# A three-helix binder on an ABC transporter domain, edit by edit

The target is an ABC transporter domain-containing protein from Eubacteriales. Domains of this family bind and hydrolyze ATP to power transport across membranes.

Target sequence: MIGFEKVSFSYPEREVIRDFSLVIPPGARIALMGPSGCGKTTLLRLLMGLERPAAGKITDPPRPVAAVFQEDRLLSHKTVLQNAALAAHREKEAAALLGRLGLCDVLAEYPAALSGGMKRRVAIVRALCTPAPLLALDEPFNGLDGQAKRQAAALILSEWTGAILLVTHLEEEAALLGAQIVPLKAL

The binder is a minibinder, a single small chain of 69 residues folded into three helices.

Starting design: DEEEEKEAYVNQMINVLSQIQKEKGISEEEFDKIADKAIDFLKEATTAEEAIEKAYELIKTEFKIKKAQ

Here is the predicted structure of the unmutated complex.
Amino acid sequence: MIGFEKVSFSYPEREVIRDFSLVIPPGARIALMGPSGCGKTTLLRLLMGLERPAAGKITDPPRPVAAVFQEDRLLSHKTVLQNAALAAHREKEAAALLGRLGLCDVLAEYPAALSGGMKRRVAIVRALCTPAPLLALDEPFNGLDGQAKRQAAALILSEWTGAILLVTHLEEEAALLGAQIVPLKAL
Amino acid sequence: DEEEEKEAYVNQMINVLSQIQKEKGISEEEFDKIADKAIDFLKEATTAEEAIEKAYELIKTEFKIKKAQ
């Protein structure tokens, strides 16, 4: 099973994660919640292999991880459709999902023509088109109004069958995805 | 399938690059350039594991070079 087994991690000046354990069963929906700076994004980076644990281990590391980060960027020289379907054989699927999020009229546009909320929805579709055992969502609904948030959450639930690891500060968002809340403490 | 697996890593590479870019503050043009190079490594590799290792090393090298200059 995917998980953290007694994981610790420090940046040079600061301990961030201490003796953290979590098991993520197949199809589980989990929301990490805690104060700013408590290590939520660091745990996602550890799962993706960007950081290595100082102690403990990542069990059954997901390969790959489909992800939406708050600061994700689109490639400015590719169209909306090209960004959502970087894997070429998924263009029809990506176009359908983009249409379900209200973006069918901008498929040929470039990211410079999109609002922040529209770019967020493109990034969500891009992640959903990634075949992976885990979907990692780091504040994925930031910048979306209530209707767009509900539409995006509904799409994730209908299209994603793997595990979901959500990082959020809002219990409402955990509830929208039916995710079990796991609180994190700041060190 | 190897090709499908490699393509699934393309999106992960973009996510990793975005995280590093946030920390280092590179320009939009440099982001696109590095992303294209990483995608090219994925296309040219014989296995997904090889492609990922080379793309991560590219990203780390590009950011180290930029930081030093």
């Amino acid at each position: 099973m995917i998980g953290f087994e007694k994981v610790s991690f420090s940046y040079p000046e600061r301990e961030v994660i201490r003796d953290f354990s979590l098991v993520i069963p197949p199809g589980a929906r989990i929301a990490l919640m805690g104060p700013s700076g408590c290590g939520k994004t660091t745990l996602l980076r550890l799962l993706m292999g960007l950081e290595r644990p100082a102690a403990g281990k990542i069990t059954d590391p997901p390969r790959p991880v489909a992800a939406v980060f708050q600061e994700d960027r689109l490639l400015s020289h590719k169209t909306v459709l090209q960004n959502a379907a970087l894997a070429a054989h998924r263009e029809k699927e990506a176009a359908a999902l983009l249409g379900r999020l209200g973006l069918c009229d901008v498929l040929a546009e470039y990211p410079a023509a999109l609002s922040g909320g529209m770019k967020r929805r493109v990034a969500i579709v891009r992640a959903l088109c990634t075949p992976a055992p885990l979907l990692a969502l780091d504040e994925p609904f930031n910048g979306l109004d209530g209707q767009a948030k509900r539409q995006a959450a509904a799409l994730i639930l209908s299209e994603w069958t793997g595990a979901i690891l959500l990082v959020t500060h809002l219990e409402e968002e955990a509830a929208l995805l039916g995710a079990q809340i796991v609180p994190l403490k700041a060190l | 399938d190897e090709e499908e697996e490699k393509e699934a890593y393309v999106n992960q590479m973009i996510n990793v690059l975005s995280q590093i870019q946030k920390e280092k503050g590179i320009s939009e043009e440099e982001f696109d350039k590095i992303a294209d190079k990483a995608i090219d490594f994925l296309k040219e590799a014989t296995t997904a594991e090889e492609a990922i290792e080379k793309a991560y090393e590219l990203i780390k090298t590009e950011f180290k070079i930029k930081k030093a200059q």

The site on the target is built mostly from loops, with a few helix and strand residues at its edges. It mixes greasy side chains (Leu50, Phe69, Leu75, Leu86), prolines (Pro64, Pro131) and charged groups (Arg45, Arg63, Glu71, Arg73). Helix 1 of the binder supplies most of the contacts, and helix 2 reaches the target's Arg73 to His77.

Structures and rankings alike express a structure prediction model's opinion of the interface; nothing here was measured in a laboratory. Each design is compared with the reference, the best-ranked design so far, which at first is the starting design.

## Glu7 to lysine, Gln12 to isoleucine, Asp32 to alanine

This design puts lysine in place of Glu7, isoleucine in place of Gln12 and alanine in place of Asp32. On helix 1, Glu7 hydrogen-bonds to the target's His89, and Gln12 hydrogen-bonds to the backbone of Met48 and Val65. On helix 2, Asp32 hydrogen-bonds to Ser76.

The design ranks far worse, and the reference stays. The model no longer places the binder with confidence, so no new contacts can be read. Isoleucine and alanine cannot make the side-chain hydrogen bonds they replace, which may contribute, but the three edits cannot be separated.

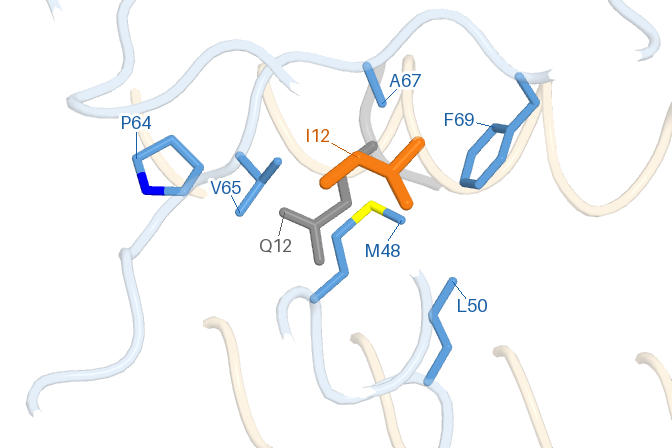
Isoleucine in place of Gln12, near the target's Met48, Val65 and Ala67; the old side chain is gray, the new one orange and the target's residues blue. Only one of the repeated predictions is pictured each time, with dashes for its possible hydrogen bonds; a bond that most other predictions lack is treated as absent in the text.

## Glu4 to lysine

Here lysine takes the place of Glu4, near the start of helix 1, where the acid forms a salt bridge with the target's Arg90.

The result is about level, so the reference is kept. Lys4 makes no lasting contact with the target, as expected when a positive charge faces another. Elsewhere the binder's Tyr56 now rests against Leu50, which may offset the loss.

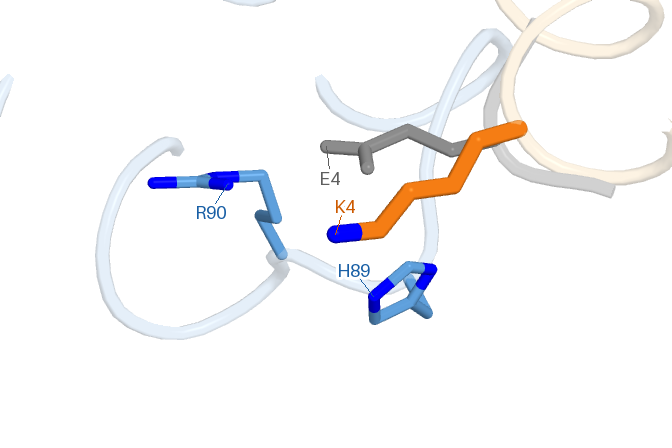
Lysine in place of Glu4, with the target's His89 and Arg90.

## Ala8 to leucine, Asn11 to histidine, Gln19 to phenylalanine

Three helix 1 edits come together: leucine in place of Ala8, histidine in place of Asn11 and phenylalanine in place of Gln19. Ala8 sits against the target's Pro64 and Pro131, Asn11 against Thr130, and Gln19 against Phe69.

This design ranks far worse and is dropped. Confidence in the binder's placement is lost again, leaving no contacts to interpret. All three new side chains are bulkier, so crowding is a reasonable suspicion, though not one that can be pinned to a single edit.

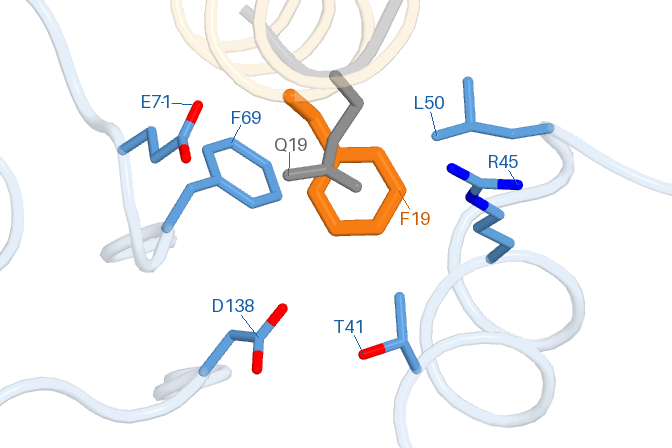
Phenylalanine in place of Gln19, near the target's Arg45, Leu50 and Phe69.

## Glu7 to proline, Tyr9 to valine

Proline replaces Glu7, the partner of the target's His89, and valine replaces Tyr9, whose ring lies against Arg63 and Pro64.

The model ranks this design worse, and the reference holds. Pro7 touches Ala87 and Ala88, while Val9 keeps no lasting contact and Glu28 gains one with Arg73. Valine is much smaller than tyrosine, which probably explains the lost contact; proline, a poor fit within most helices, may also do harm.

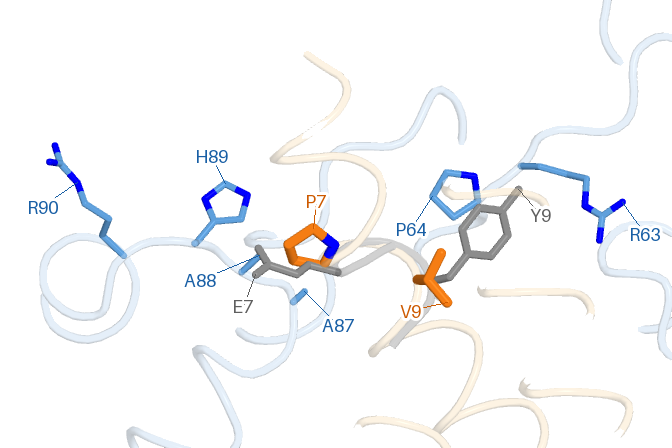
Proline in place of Glu7 and valine in place of Tyr9, near the target's Arg63, Pro64 and Ala87.

## Glu7 to arginine, Glu28 to aspartate

Arginine now stands in place of Glu7, and aspartate in place of Glu28. Glu28, on helix 2, rests against the target's Ser76.

This design ranks better and becomes the reference, carrying both edits forward. Arg7 lies against Ala87, and Asp28 forms a salt bridge with Arg73. That pairing of opposite charges is a plausible source of the gain, but the two edits arrive together and share the credit.

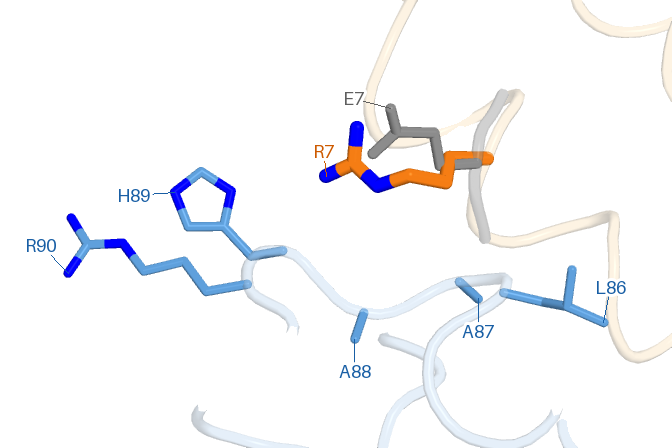
Arginine in place of Glu7, near the target's Leu86, Ala87 and His89.

## Tyr9 to phenylalanine

Phenylalanine in place of Tyr9 keeps the aromatic ring and removes only its hydroxyl. The tyrosine touches the target's Arg63 and Pro64.

The design ranks worse, and the reference stands. Phe9 still meets Pro64 but not Arg63. Farther away, Ile20 loses Leu50, and Asp32 loses its hydrogen bonds to His77. The missing polar group probably matters beside a charged arginine, since an aromatic ring alone does not preserve the ranking.

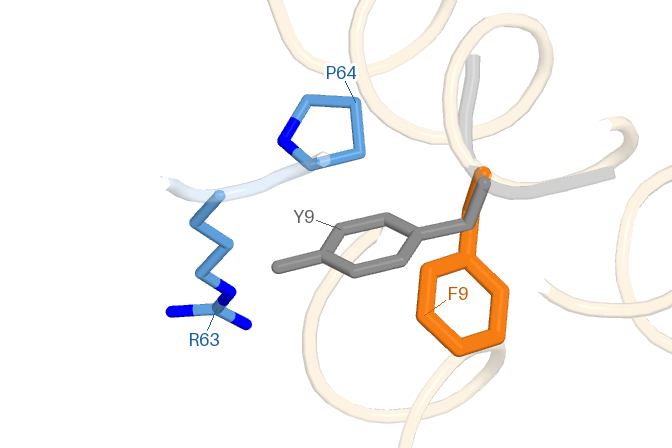
Phenylalanine in place of Tyr9, with the target's Arg63 and Pro64.

## Ala8 to glycine

Glycine in place of Ala8 strips a small side chain from helix 1, where it rests against the target's Pro64 and Pro131.

This ranks better, and glycine enters the reference. Gly8 itself makes only slight contact with the target, but Glu4 now reaches Pro131 and Glu5 reaches Arg63. The smaller residue may let its neighbors approach more closely, an advantage that seems to outweigh glycine's usual cost to helix stability.

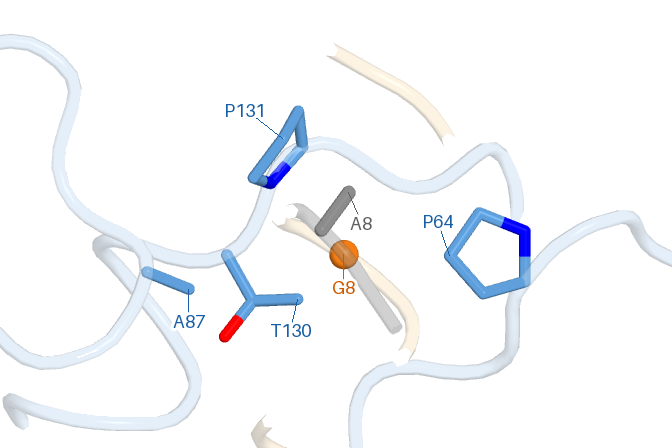
Glycine in place of Ala8, near the target's Pro64, Thr130 and Pro131.

## Val16 to methionine, Glu23 to tryptophan

Methionine replaces Val16, which sits against the target's Leu50, and tryptophan replaces Glu23, which forms a salt bridge with Arg45.

The two designs rank about evenly, so neither edit is kept. Met16 still covers Leu50, but Trp23 finds no lasting contact. Asn15 gains Met48 and Gln19 gains Leu50, while Tyr56 loses its hydrogen bond to the backbone of Met48. Gains and losses may roughly cancel.

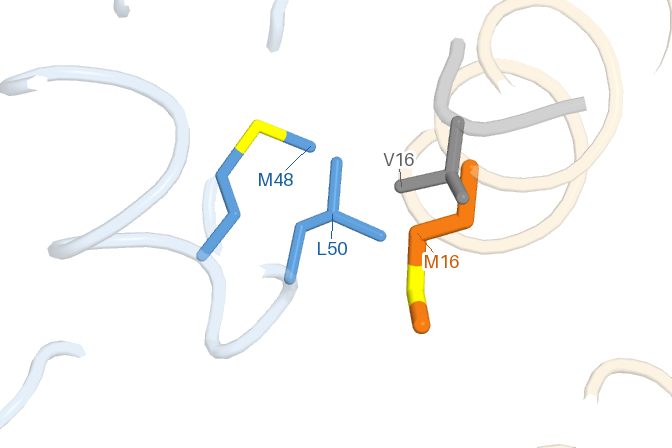
Methionine in place of Val16, with the target's Met48 and Leu50.

## Phe41 to isoleucine

Isoleucine takes the place of Phe41 on helix 2, a position with no lasting contact with the target.

The design ranks better and becomes the reference. Ile41 does not touch the target either, and no other contact changes are noted. The contacts therefore leave the gain unexplained; an effect within the binder itself is possible.

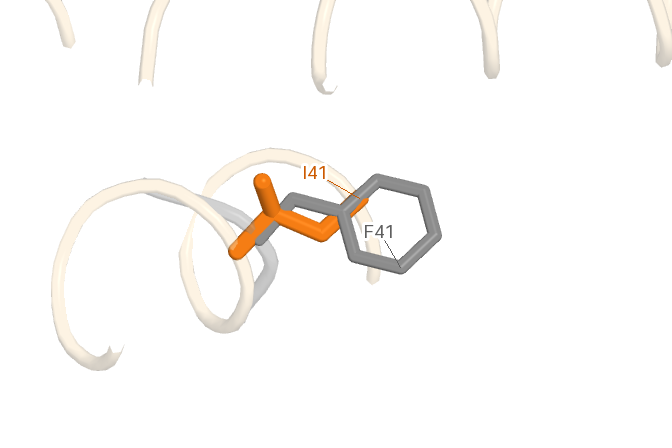
Isoleucine in place of Phe41, with no target residue close enough to be drawn.

## Gln12 to valine, Ser18 to tyrosine

Valine replaces Gln12, which hydrogen-bonds to the backbone of the target's Met48 and Val65. Tyrosine replaces Ser18, which only grazes Glu71 and Arg73.

The outcome is far worse, and the reference is unchanged. Val12 merely brushes Val65. Tyr18 does cover Glu71 and Arg73, and Asp36 gains a salt bridge with Lys78, but Asn15 loses Ala67 and Gln19 loses Phe69. Valine's inability to replace glutamine's hydrogen bonds is a likely part of the problem, though tyrosine's share is unknown.

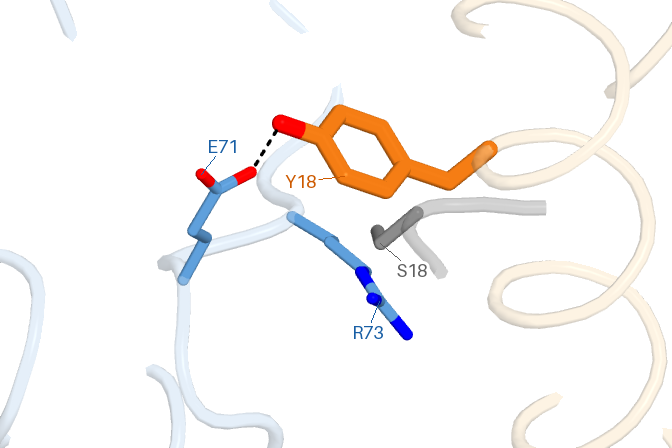
Tyrosine in place of Ser18, with the target's Glu71 and Arg73.

## Gln21 to histidine

Histidine stands in place of Gln21 on helix 1, where glutamine hydrogen-bonds to the target's Arg73 and lies against it.

There is little to choose between the designs, and glutamine remains. His21 makes the same contacts with Arg73, although the backbone of Ile26 loses its own hydrogen bond to that arginine. Both side chains are polar, which fits their similar behavior.

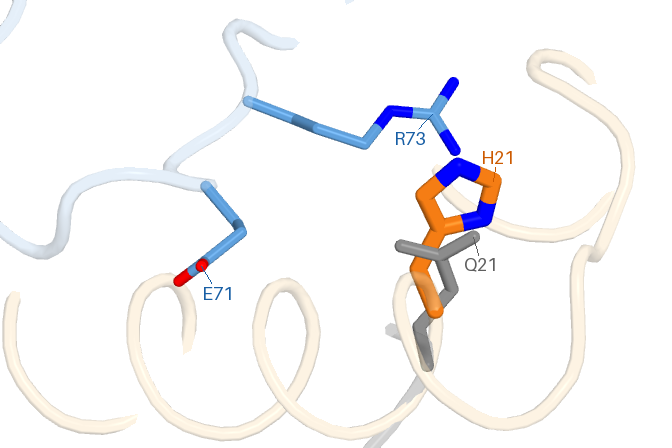
Histidine in place of Gln21, with the target's Glu71 and Arg73.

## Glu5 to arginine

Arginine replaces Glu5 on helix 1, where the acid rests against the target's Arg63.

The ranking hardly moves, and the reference is retained. Arg5 has only light contact with Arg63 and Pro64, and Arg7 loses Pro131. Setting one positive charge near another offers no obvious attraction, but the model shows no clear penalty.

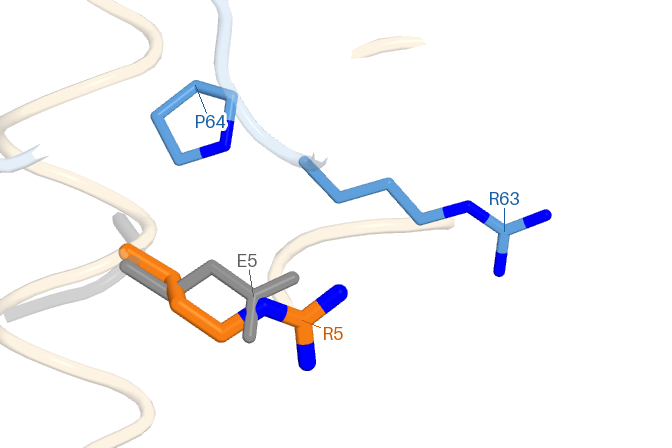
Arginine in place of Glu5, with the target's Arg63 and Pro64.

## Glu5 to arginine, Asn11 to serine, Gln19 to glutamate

The arginine at position 5 returns, now with serine in place of Asn11 and glutamate in place of Gln19. Asn11 hydrogen-bonds to the target's Arg126 and the backbone of Ala67, and sits against Thr130. Gln19 touches Leu50 and Phe69.

This design ranks better, and all three edits join the reference. Arg5 rests against Arg63, Ser11 hydrogen-bonds to Thr130, and Glu19 forms a salt bridge with Arg45 while keeping Phe69. Some contacts made by Arg7, Lys22 and Ala35 disappear. The new charge pairing may help, but only arginine 5 has been tested alone, with a level result; serine and glutamate remain unseparated.

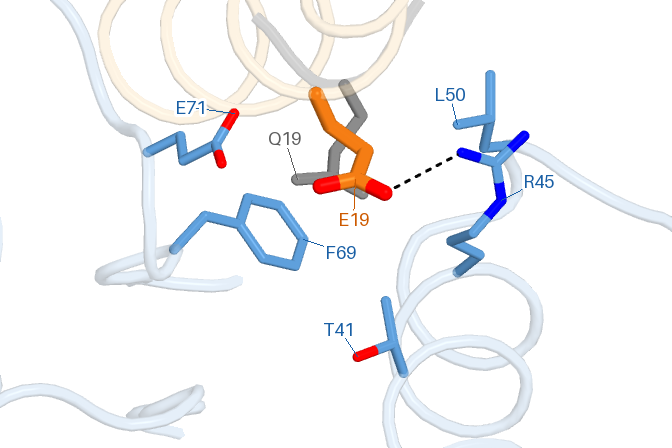
Glutamate in place of Gln19, near the target's Arg45, Leu50 and Phe69.

## Lys43 to arginine, Glu49 to aspartate

Arginine replaces Lys43, which has no lasting contact with the target, and aspartate replaces Glu49 on helix 3, which forms a salt bridge with Arg63.

The design comes out level, and the reference is kept. Arg43 stays clear of the target, and Asp49 preserves the salt bridge. Both edits conserve charge, consistent with the small effect.

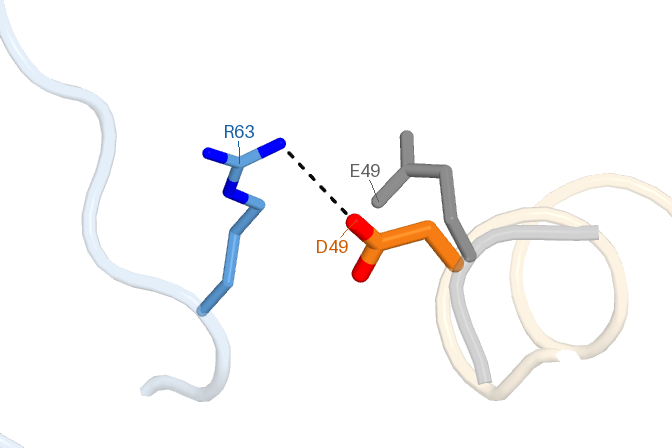
Aspartate in place of Glu49, with the target's Arg63.

## Val16 to leucine

Leucine in place of Val16 adds bulk where helix 1 meets the target's Leu50.

It ranks worse, so valine stays. Leu16 still covers Leu50, and Ala35 even gains Leu75. The contacts do not explain the drop, and size alone is a poor answer because methionine, tried alongside tryptophan 23, came out level.

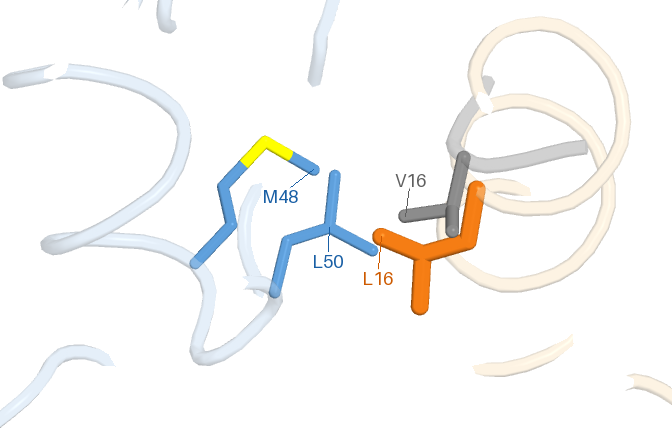
Leucine in place of Val16, with the target's Met48 and Leu50.

## Asp1 to serine, Val10 to isoleucine

Serine replaces Asp1, a loop residue without lasting target contact, and isoleucine replaces Val10, which sits against the target's Leu86.

Neither design pulls ahead, and the reference remains. Ser1 is still free of the target, and Ile10 still covers Leu86. Both residues at position 10 are greasy and branched, so similar behavior is unsurprising.

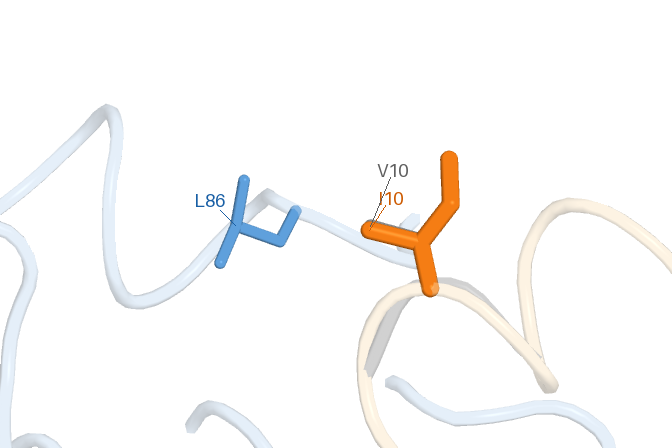
Isoleucine in place of Val10, with the target's Leu86.

## Ala45 to glycine

Glycine replaces Ala45, in a binder loop that makes no lasting contact with the target.

The design ranks worse, and alanine is kept. Gly45 makes no contact either, so the interface does not account for the result. Glycine's extra flexibility may loosen the loop, but that is only an inference.

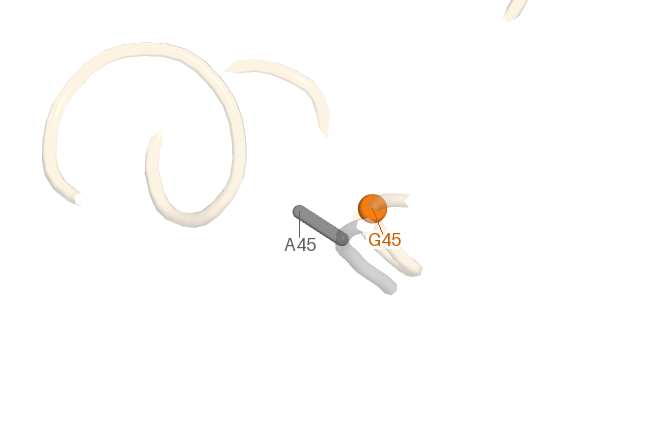
Glycine in place of Ala45, with no target residue close enough to be drawn.

## The best-ranked design

The overall best is the design that brought in Arg5, Ser11 and Glu19, on top of Arg7, Gly8, Asp28 and Ile41. It ranks far better than the starting design, and its interface is predicted with confidence.

Final design: DEEERKRGYVSQMINVLSEIQKEKGISDEEFDKIADKAIDILKEATTAEEAIEKAYELIKTEFKIKKAQ

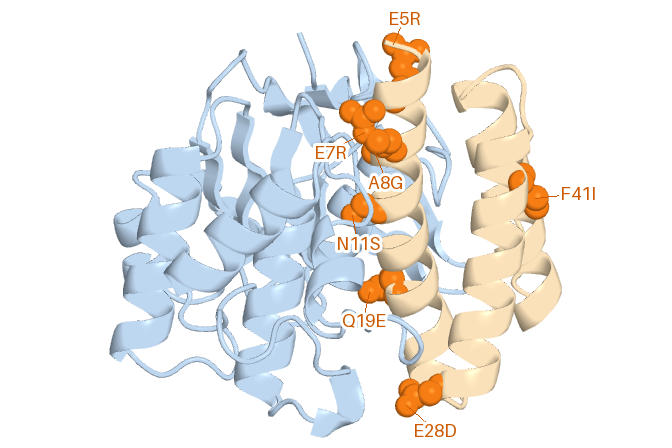
The whole final complex, with the target pale blue, the binder pale orange and the side chains that differ from the start shown as orange spheres.

## What this target wants from a binder

The predictions favor a helix 1 that is closely fitted and polar where it must be. Position 9 wants tyrosine: phenylalanine ranks worse alone, as does valine alongside proline 7. Position 12 favors glutamine, which reaches the backbone of Met48 and Val65; both greasy replacements sit in designs that rank far worse, though never alone. Position 8 favors glycine, and bulk there is suspect. Valine suits position 16 over leucine, while position 10 accepts valine or isoleucine against Leu86.

Charge is best matched to the target's arginines. Glu19 faces Arg45, Asp28 faces Arg73, and an acid of either length at position 49 faces Arg63. The first two arrived with other edits, so their separate value is unproven. Arginine at position 7 is favored with the same doubt, and position 21 tolerates glutamine or histidine beside Arg73.

What to avoid is greasy bulk in place of polar helix 1 residues, and the assumption that only contacts matter: positions 41 and 45 touch nothing on the target, yet edits there shift the ranking.